# Shaping a Nanobody to Fit the RimI Surface

The target is ribosomal protein S18 acetylase RimI from Mucilaginibacter, an enzyme that acetylates a ribosomal protein. The binder, a nanobody, covers a patch with two characters. One side is strand: Leu6, Tyr7, Ile8, Arg9 and Pro10, with Trp54 and Glu57 nearby. The other is a helix offering small and greasy residues, Ala92, Ala95 and Leu96, then polar Gln99 and Thr100, with Pro102 just beyond.

Target sequence: MKSSNLYIRPFNEADRDKLKEIYLLCRIQVFYWIDSLLFTLNDFDAHTRDEDIWVAECDGGVVGFMAVWSPDAFIHHLYIDAAHRGKGIGKALLALAKQTYPSPLSLKCLVKNEAALQFYRALGWDVAEEGSDALGDYFLMKSK

Starting binder sequence: EVQLVESGGGLVQAGGSLRLSCVASGIDLSEHQLAWYRQPPGNERDWVATINSLGTYYADSVKGRFTVSRDNAKNTLYLQMNSLEPEDTATYYCWDLFTEIWGQGTLVTVSS

Residues are numbered sequentially along each chain. In the starting binder, CDR2 lies over the strand side and CDR3 reaches the helix, while framework residues Tyr37, Glu44, Trp47 and Trp102 hold the edges. Each mutant is built on the current lead, and its edits are kept only if it ranks better. Structures and rankings alike are computed predictions; nothing here has been tested in the laboratory.

## 1. Phenylalanine, isoleucine and glutamine in CDR3

What happens with phenylalanine in place of Leu97, isoleucine in place of Phe98 and glutamine in place of Glu100? Leu97 rests on target Ile8 and Ala92, Phe98 on Ser3 and Leu6, and Glu100 on Ala95.

Result: The mutant ranks worse than the current lead. The model finds no binding arrangement it trusts, so there are no new contacts to read. The three edits cannot be separated, though a bulkier ring at 97 may crowd the helix.

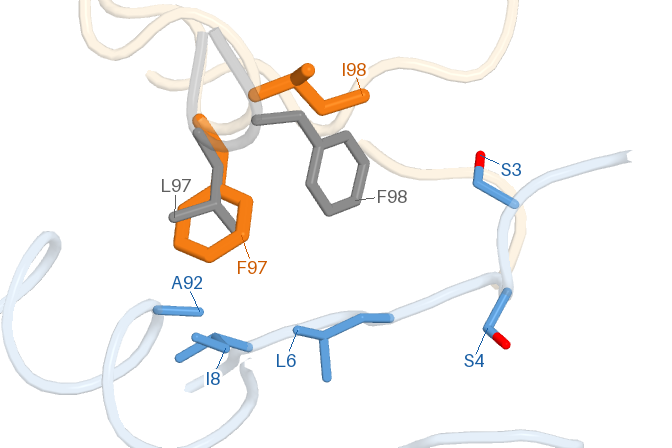
Phenylalanine at 97 and isoleucine at 98 (orange) over the old side chains (gray), with target Ser3, Ser4, Leu6, Ile8 and Ala92 in blue. Dashes in these pictures mark polar contacts in a single prediction; only those that persist from model to model count as bonds in the text.

## 2. Isoleucine at 50, histidines at 95 and 98

Can CDR3 trade aromatic bulk for histidine? The edits are isoleucine in place of Thr50, histidine in place of Trp95 and histidine in place of Phe98. Thr50 only grazes Ile8, Trp95 covers Ala95, Leu96 and Gln99, and Phe98 sits against Ser3 and Leu6.

Result: Predicted binding is weaker, and no reliable pose emerges. Histidine is more polar than either residue it replaces in CDR3, which probably suits greasy neighbors less well, but the blame cannot be assigned.

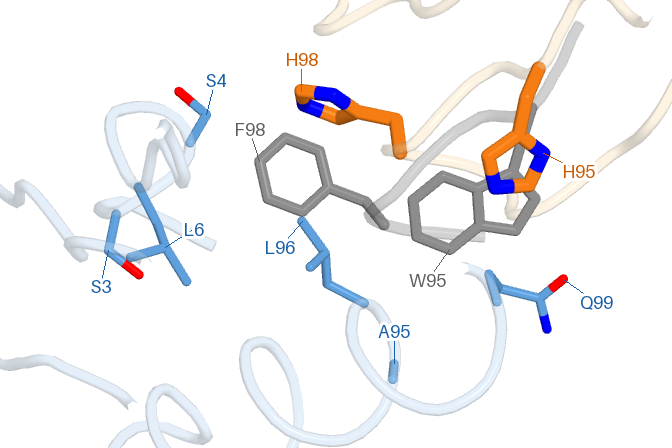
Histidine at 95 and 98, with target Ser3, Ser4, Leu6, Ala95, Leu96 and Gln99.

## 3. Glutamate at 55

Does a charged side chain help at a bare spot in CDR2? The single edit is glutamate in place of Gly55, which has no steady contact with the target.

Result: The mutant underperforms the current lead in silico. Its placement on the target is uncertain, and since glycine touches nothing, the contacts do not explain the drop.

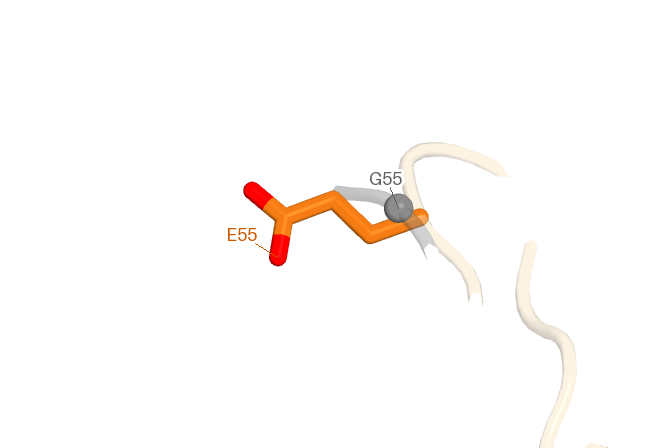
Glutamate in place of Gly55, with no target residue close enough to be drawn.

## 4. Glutamate at 53, leucine at 57, alanine at 97

How much do three contact residues matter together? The edits are glutamate in place of Ser53, leucine in place of Tyr57 and alanine in place of Leu97. Ser53 hydrogen-bonds to Tyr7, Tyr57 lies against Arg9 and Pro10, and Leu97 touches Ile8 and Ala92.

Result: This one scores below the current lead, with no dependable pose. Alanine offers less greasy surface than leucine, a possible contributor, but the edits came as a set.

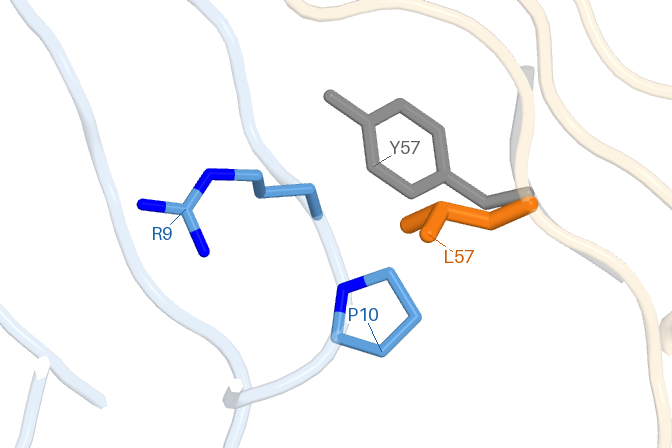
Leucine in place of Tyr57, laid onto the earlier design's pose, with target Arg9 and Pro10.

## 5. Aspartate at 54

Would an acid serve at the tip of CDR2? The edit is aspartate in place of Leu54, which rests against Tyr7 and Glu57.

Result: Predicted binding is weaker, and the model cannot settle the complex. Aspartate gives up leucine's greasy bulk, which is the likely cost while this position still touches the target.

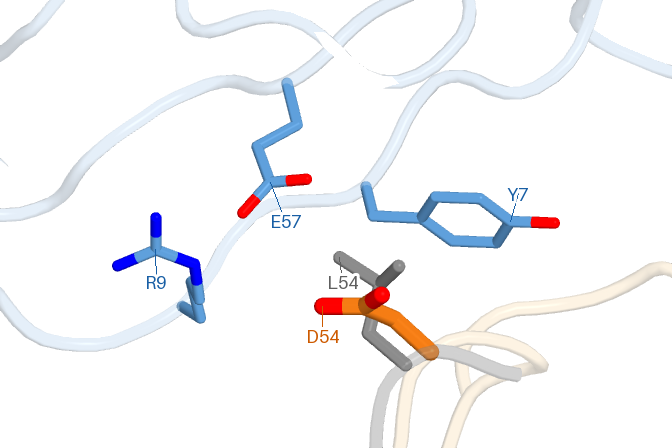
Aspartate in place of Leu54, with target Tyr7, Arg9 and Glu57.

## 6. Tryptophan at 57

Is a larger aromatic better beside Arg9 and Pro10? The edit is tryptophan in place of Tyr57, which covers both of those target residues.

Result: The mutant ranks worse, again without a trustworthy pose. Tryptophan is still aromatic, so ring character alone is not enough; its extra size may be hard to fit.

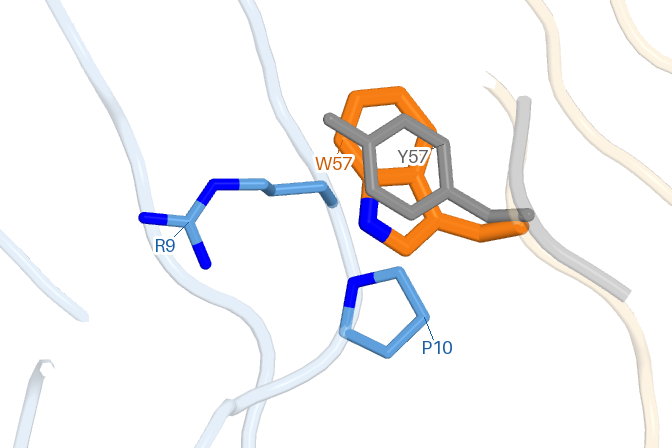
Tryptophan in place of Tyr57, with target Arg9 and Pro10.

## 7. Tyrosine at 54, leucine at 95, threonine at 98

Can bulk move from CDR3 to CDR2? The edits are tyrosine in place of Leu54, leucine in place of Trp95 and threonine in place of Phe98. The old residues meet Tyr7 and Glu57; Ala95, Leu96 and Gln99; and Ser3 and Leu6, respectively.

Result: In silico, the mutant underperforms the current lead, and its pose is unresolved. Threonine is smaller and more polar than phenylalanine, so contact with Leu6 may suffer, but no edit is isolated.

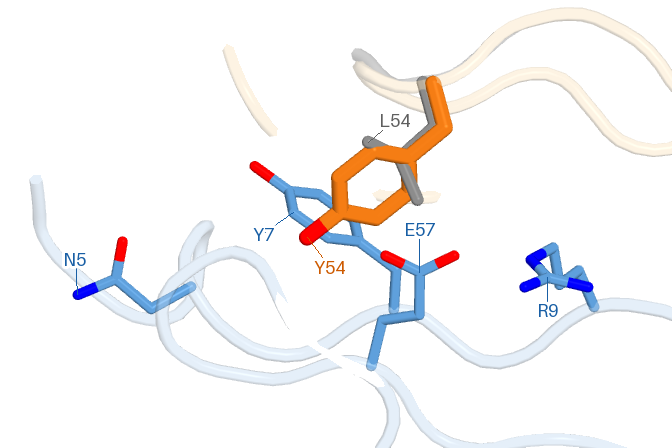
Tyrosine in place of Leu54, laid onto the earlier design's pose, with target Asn5, Tyr7, Arg9 and Glu57.

## 8. Aspartate at 32, serine at 54, glutamate at 57

Does acid near Arg9 pay off? The edits are aspartate in place of His32, serine in place of Leu54 and glutamate in place of Tyr57. His32 has no steady contact, Leu54 touches Tyr7 and Glu57, and Tyr57 touches Arg9 and Pro10.

Result: The score falls below that of the current lead, and no convincing complex forms. Glutamate could in principle attract Arg9, but any such gain does not rescue this combination.

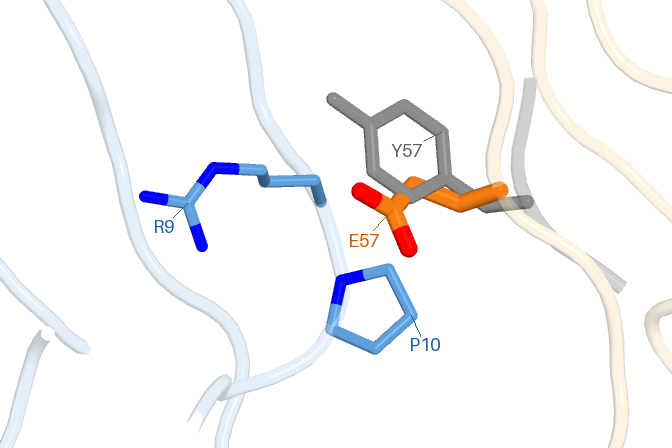
Glutamate in place of Tyr57, with target Arg9 and Pro10.

## 9. Serine at 54

What does serine do at 54 on its own? It stands in place of Leu54, the neighbor of Tyr7 and Glu57.

Result: Predicted binding is weaker, with no firm pose. Serine is small, polar and uncharged, so charge need not be involved; lost greasy contact is the simpler inference.

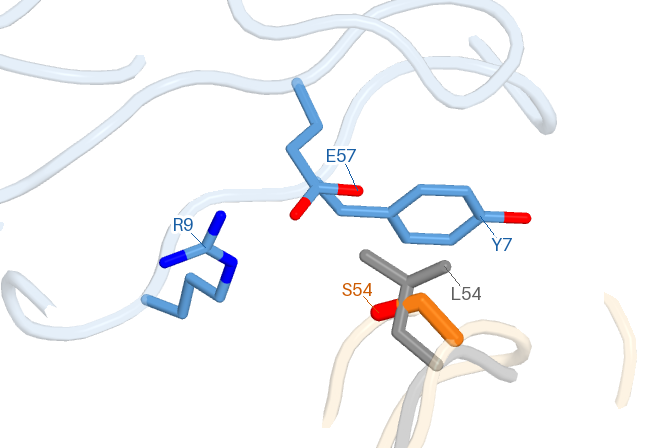
Serine in place of Leu54, with target Tyr7, Arg9 and Glu57.

## 10. Asparagine at 33

Can a shorter amide replace a longer one? The edit is asparagine in place of Gln33, whose side chain hydrogen-bonds to the backbone of Ile8 and rests on that residue.

Result: The mutant ranks worse, and its pose cannot be trusted. Asparagine keeps the amide but is shorter, so it probably struggles to reach Ile8.

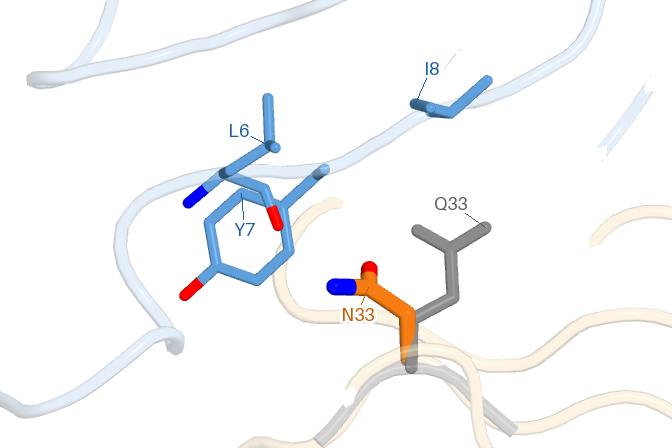
Asparagine in place of Gln33, laid onto the earlier design's pose, with target Leu6, Tyr7 and Ile8.

## 11. Arginine at 50, phenylalanine at 95, methionine at 97

Do conservative swaps in CDR3 hold up beside a new charge in CDR2? The edits are arginine in place of Thr50, phenylalanine in place of Trp95 and methionine in place of Leu97. Thr50 grazes Ile8, Trp95 meets Ala95, Leu96 and Gln99, and Leu97 meets Ile8 and Ala92.

Result: The current lead scores above this mutant, for which no clear pose appears. Large, charged arginine near Ile8 is one plausible problem, but the set does not isolate it.

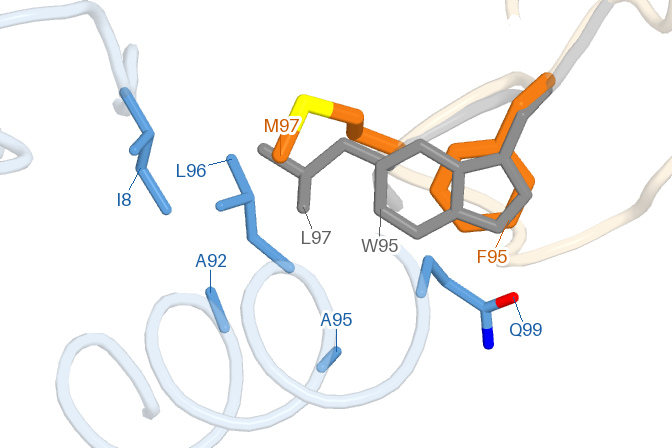
Methionine at 97 and phenylalanine at 95, laid onto the earlier design's pose, with target Ile8, Ala92, Ala95, Leu96 and Gln99.

## 12. Phenylalanine at 31, tyrosine at 50, isoleucine at 97

Can lightly used positions take aromatic rings? The edits are phenylalanine in place of Glu31, tyrosine in place of Thr50 and isoleucine in place of Leu97. Glu31 brushes Lys2, Ser3 and Ser4, Thr50 grazes Ile8, and Leu97 rests on Ile8 and Ala92.

Result: Predicted binding is weaker and the pose is unsettled. Phenylalanine removes a negative charge near Lys2, perhaps a small loss, but the cause stays open.

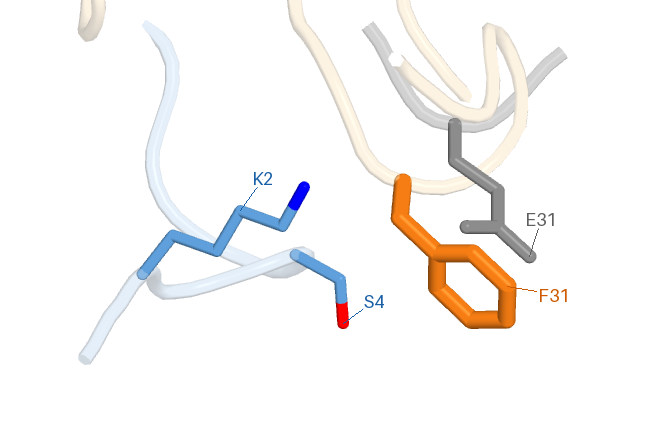
Phenylalanine in place of Glu31, with target Lys2 and Ser4.

## 13. Glutamate at 55 with aspartate at 57

What if glutamate at 55 comes with a partner? The edits are glutamate in place of Gly55, which has no steady contact, and aspartate in place of Tyr57, which covers Arg9 and Pro10.

Result: The mutant ranks far better, and both edits join the current lead. Asp57 hydrogen-bonds to Tyr7 through both side chain and backbone, and still touches Arg9 and Pro10. Glu55 rests on Tyr7, though near like-charged Glu57. Gln33 and Thr50 gain contact with Tyr7, and Arg45 bonds to the backbone of Gln99, while Ser53 and Leu54 let go of Tyr7. Compact, acidic Asp57 probably suits polar Tyr7 and positive Arg9, but the pair shares the credit.

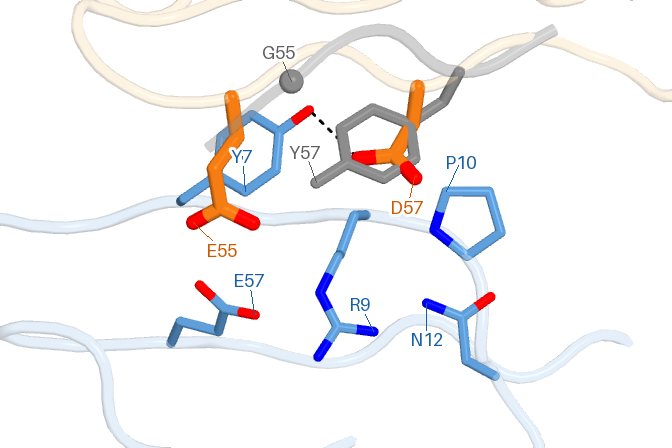
Aspartate at 57 and glutamate at 55, with target Tyr7, Arg9, Pro10, Asn12 and Glu57.

## 14. Arginine at 55

Should the charge at 55 be reversed? The edit is arginine in place of Glu55, which sits on Tyr7 with target Glu57 close by.

Result: The mutant ranks about the same, so Glu55 stays. Arg55 still meets Tyr7 and forms a salt bridge with Glu57, but now lies near like-charged Arg9. Elsewhere, the salt bridge between binder Glu100 and target Lys98 disappears. Gains and losses may simply cancel.

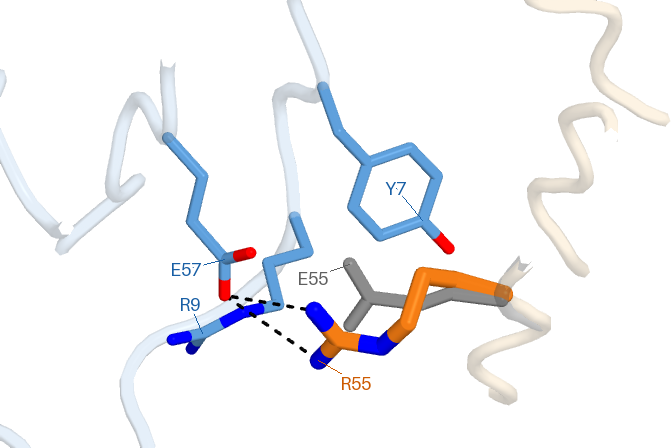
Arginine in place of Glu55, with target Tyr7, Arg9 and Glu57.

## 15. Serine at 95

Does CDR3 need its large ring? The edit is serine in place of Trp95, which in the starting design covers Ala95, Leu96 and Gln99.

Result: The mutant outperforms the current lead by a wide margin in silico, and Ser95 is kept. It merely grazes Gln99, while Leu97 now reaches Ala95 and Leu96, giving up Ala92. Thr50 also settles against Tyr7. The smaller side chain probably leaves room for Leu97 to meet the greasy helix.

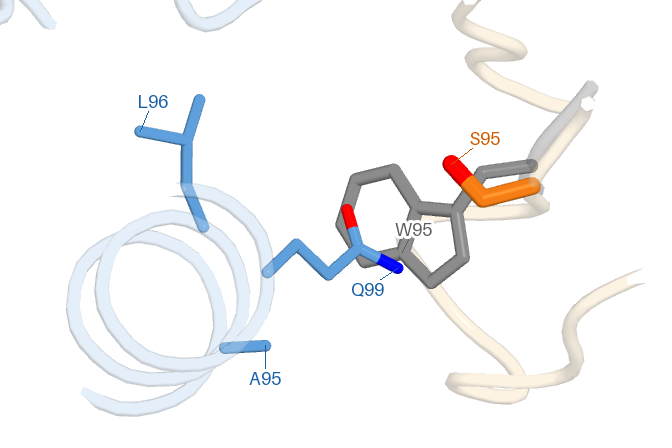
Serine in place of Trp95, with target Ala95, Leu96 and Gln99.

## 16. Isoleucine at 50, lysine at 95

Can the new arrangement take more bulk? The edits are isoleucine in place of Thr50 and lysine in place of Ser95. Thr50 rests on Tyr7 and bonds to it through its backbone; Ser95 only skims Gln99.

Result: The mutant ranks far worse, and the confident pose is lost. Lysine restores size and adds charge where small serine sits, a likely but unproven culprit.

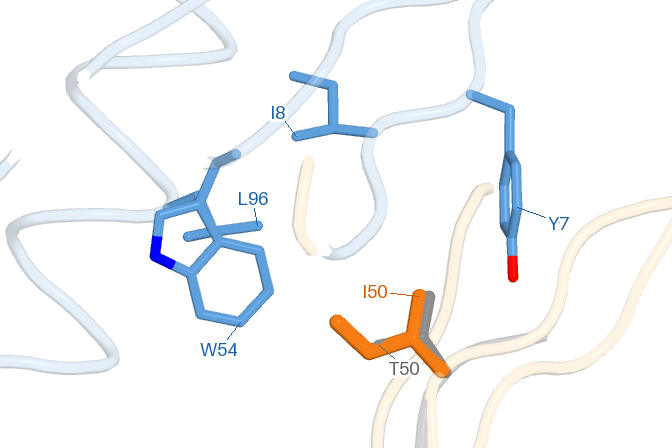
Isoleucine in place of Thr50, laid onto the earlier design's pose, with target Tyr7, Ile8, Trp54 and Leu96.

## 17. Isoleucine at 29, aspartate at 54, serine at 56

Are quiet positions free to change? The edits are isoleucine in place of Leu29, aspartate in place of Leu54 and serine in place of Thr56. In the current lead, the first two have no steady contact and Thr56 just grazes Tyr7.

Result: The mutant scores above the current lead, a plain gain, and all three edits are kept. The new residues touch the target no more than the old ones, and Phe98 even loses Met1 and Leu6. The contacts do not explain the improvement.

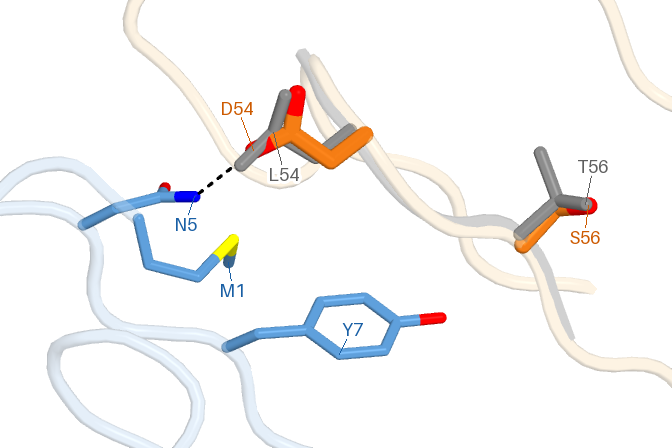
Serine at 56 and aspartate at 54, with target Met1, Asn5 and Tyr7.

## 18. Threonine at 56 and 95, arginine at 97

Can arginine take over the helix contact? The edits are threonine in place of Ser56, threonine in place of Ser95 and arginine in place of Leu97. Ser56 and Ser95 make only slight contact, while Leu97 rests on Ile8, Ala95 and Leu96.

Result: Predicted binding is far weaker, and no credible pose remains. Charged arginine in greasy surroundings is the likeliest fault, though the three edits arrive together.

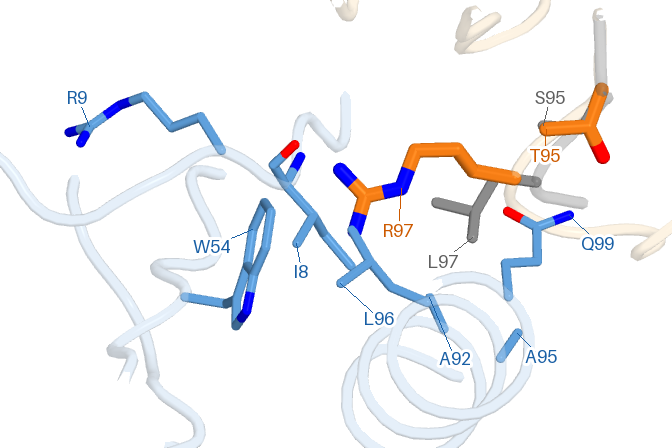
Arginine at 97 and threonine at 95, laid onto the earlier design's pose, with target Ile8, Arg9, Trp54, Ala92, Ala95, Leu96 and Gln99.

## The final design

The best design is the mutant from section 17. It carries Ile29, Asp54, Glu55, Ser56, Asp57 and Ser95, and ranks far better than the start.

Final binder sequence: EVQLVESGGGLVQAGGSLRLSCVASGIDISEHQLAWYRQPPGNERDWVATINSDESDYADSVKGRFTVSRDNAKNTLYLQMNSLEPEDTATYYCSDLFTEIWGQGTLVTVSS

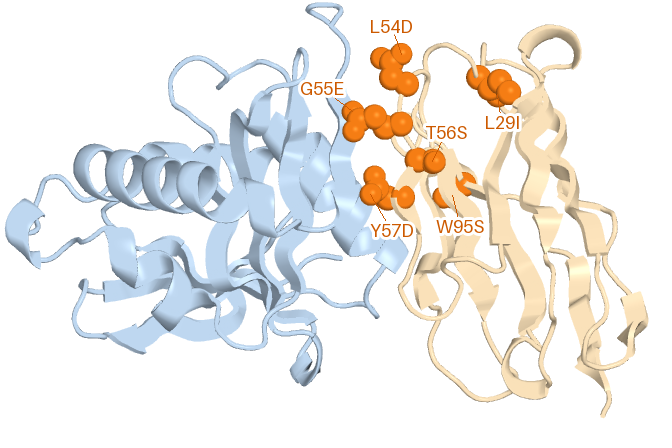
The whole final complex, target pale blue and binder pale orange, with the side chains that differ from the start as orange spheres.

## What this target wants from a binder

The predictions favor a polar, compact CDR2 over the strand. Asp57 is its center, bonding to Tyr7 beside Arg9 and Pro10; leucine, tryptophan and glutamate all appear in losing mutants there, only tryptophan on its own. Position 55 accepts glutamate or arginine once Asp57 is present, whereas glutamate alone fails in the starting design. Position 54 depends on context: leucine is favored while it touches Tyr7, but aspartate is tolerated once that contact is gone.

At 33, glutamine's length matters, since asparagine falls short. Thr50 is best left alone, though every change there came with others.

Against the helix, the predictions favor a small residue at 95 and a greasy one at 97. Serine at 95 is the clearest single gain, and Leu97 fills the space by Ile8, Ala95 and Leu96. Every replacement of Leu97 loses, always in company. Avoid bulk or charge at 95 and charge at 97, with the caution that those failures were combined edits.

Glu100 is worth keeping for its salt bridge with Lys98. Around the rim, Tyr37, Arg45, Trp47 and Trp102 hold Gln99, Thr100, Pro10 and Trp54; they were never varied, so their value is inferred from contacts alone.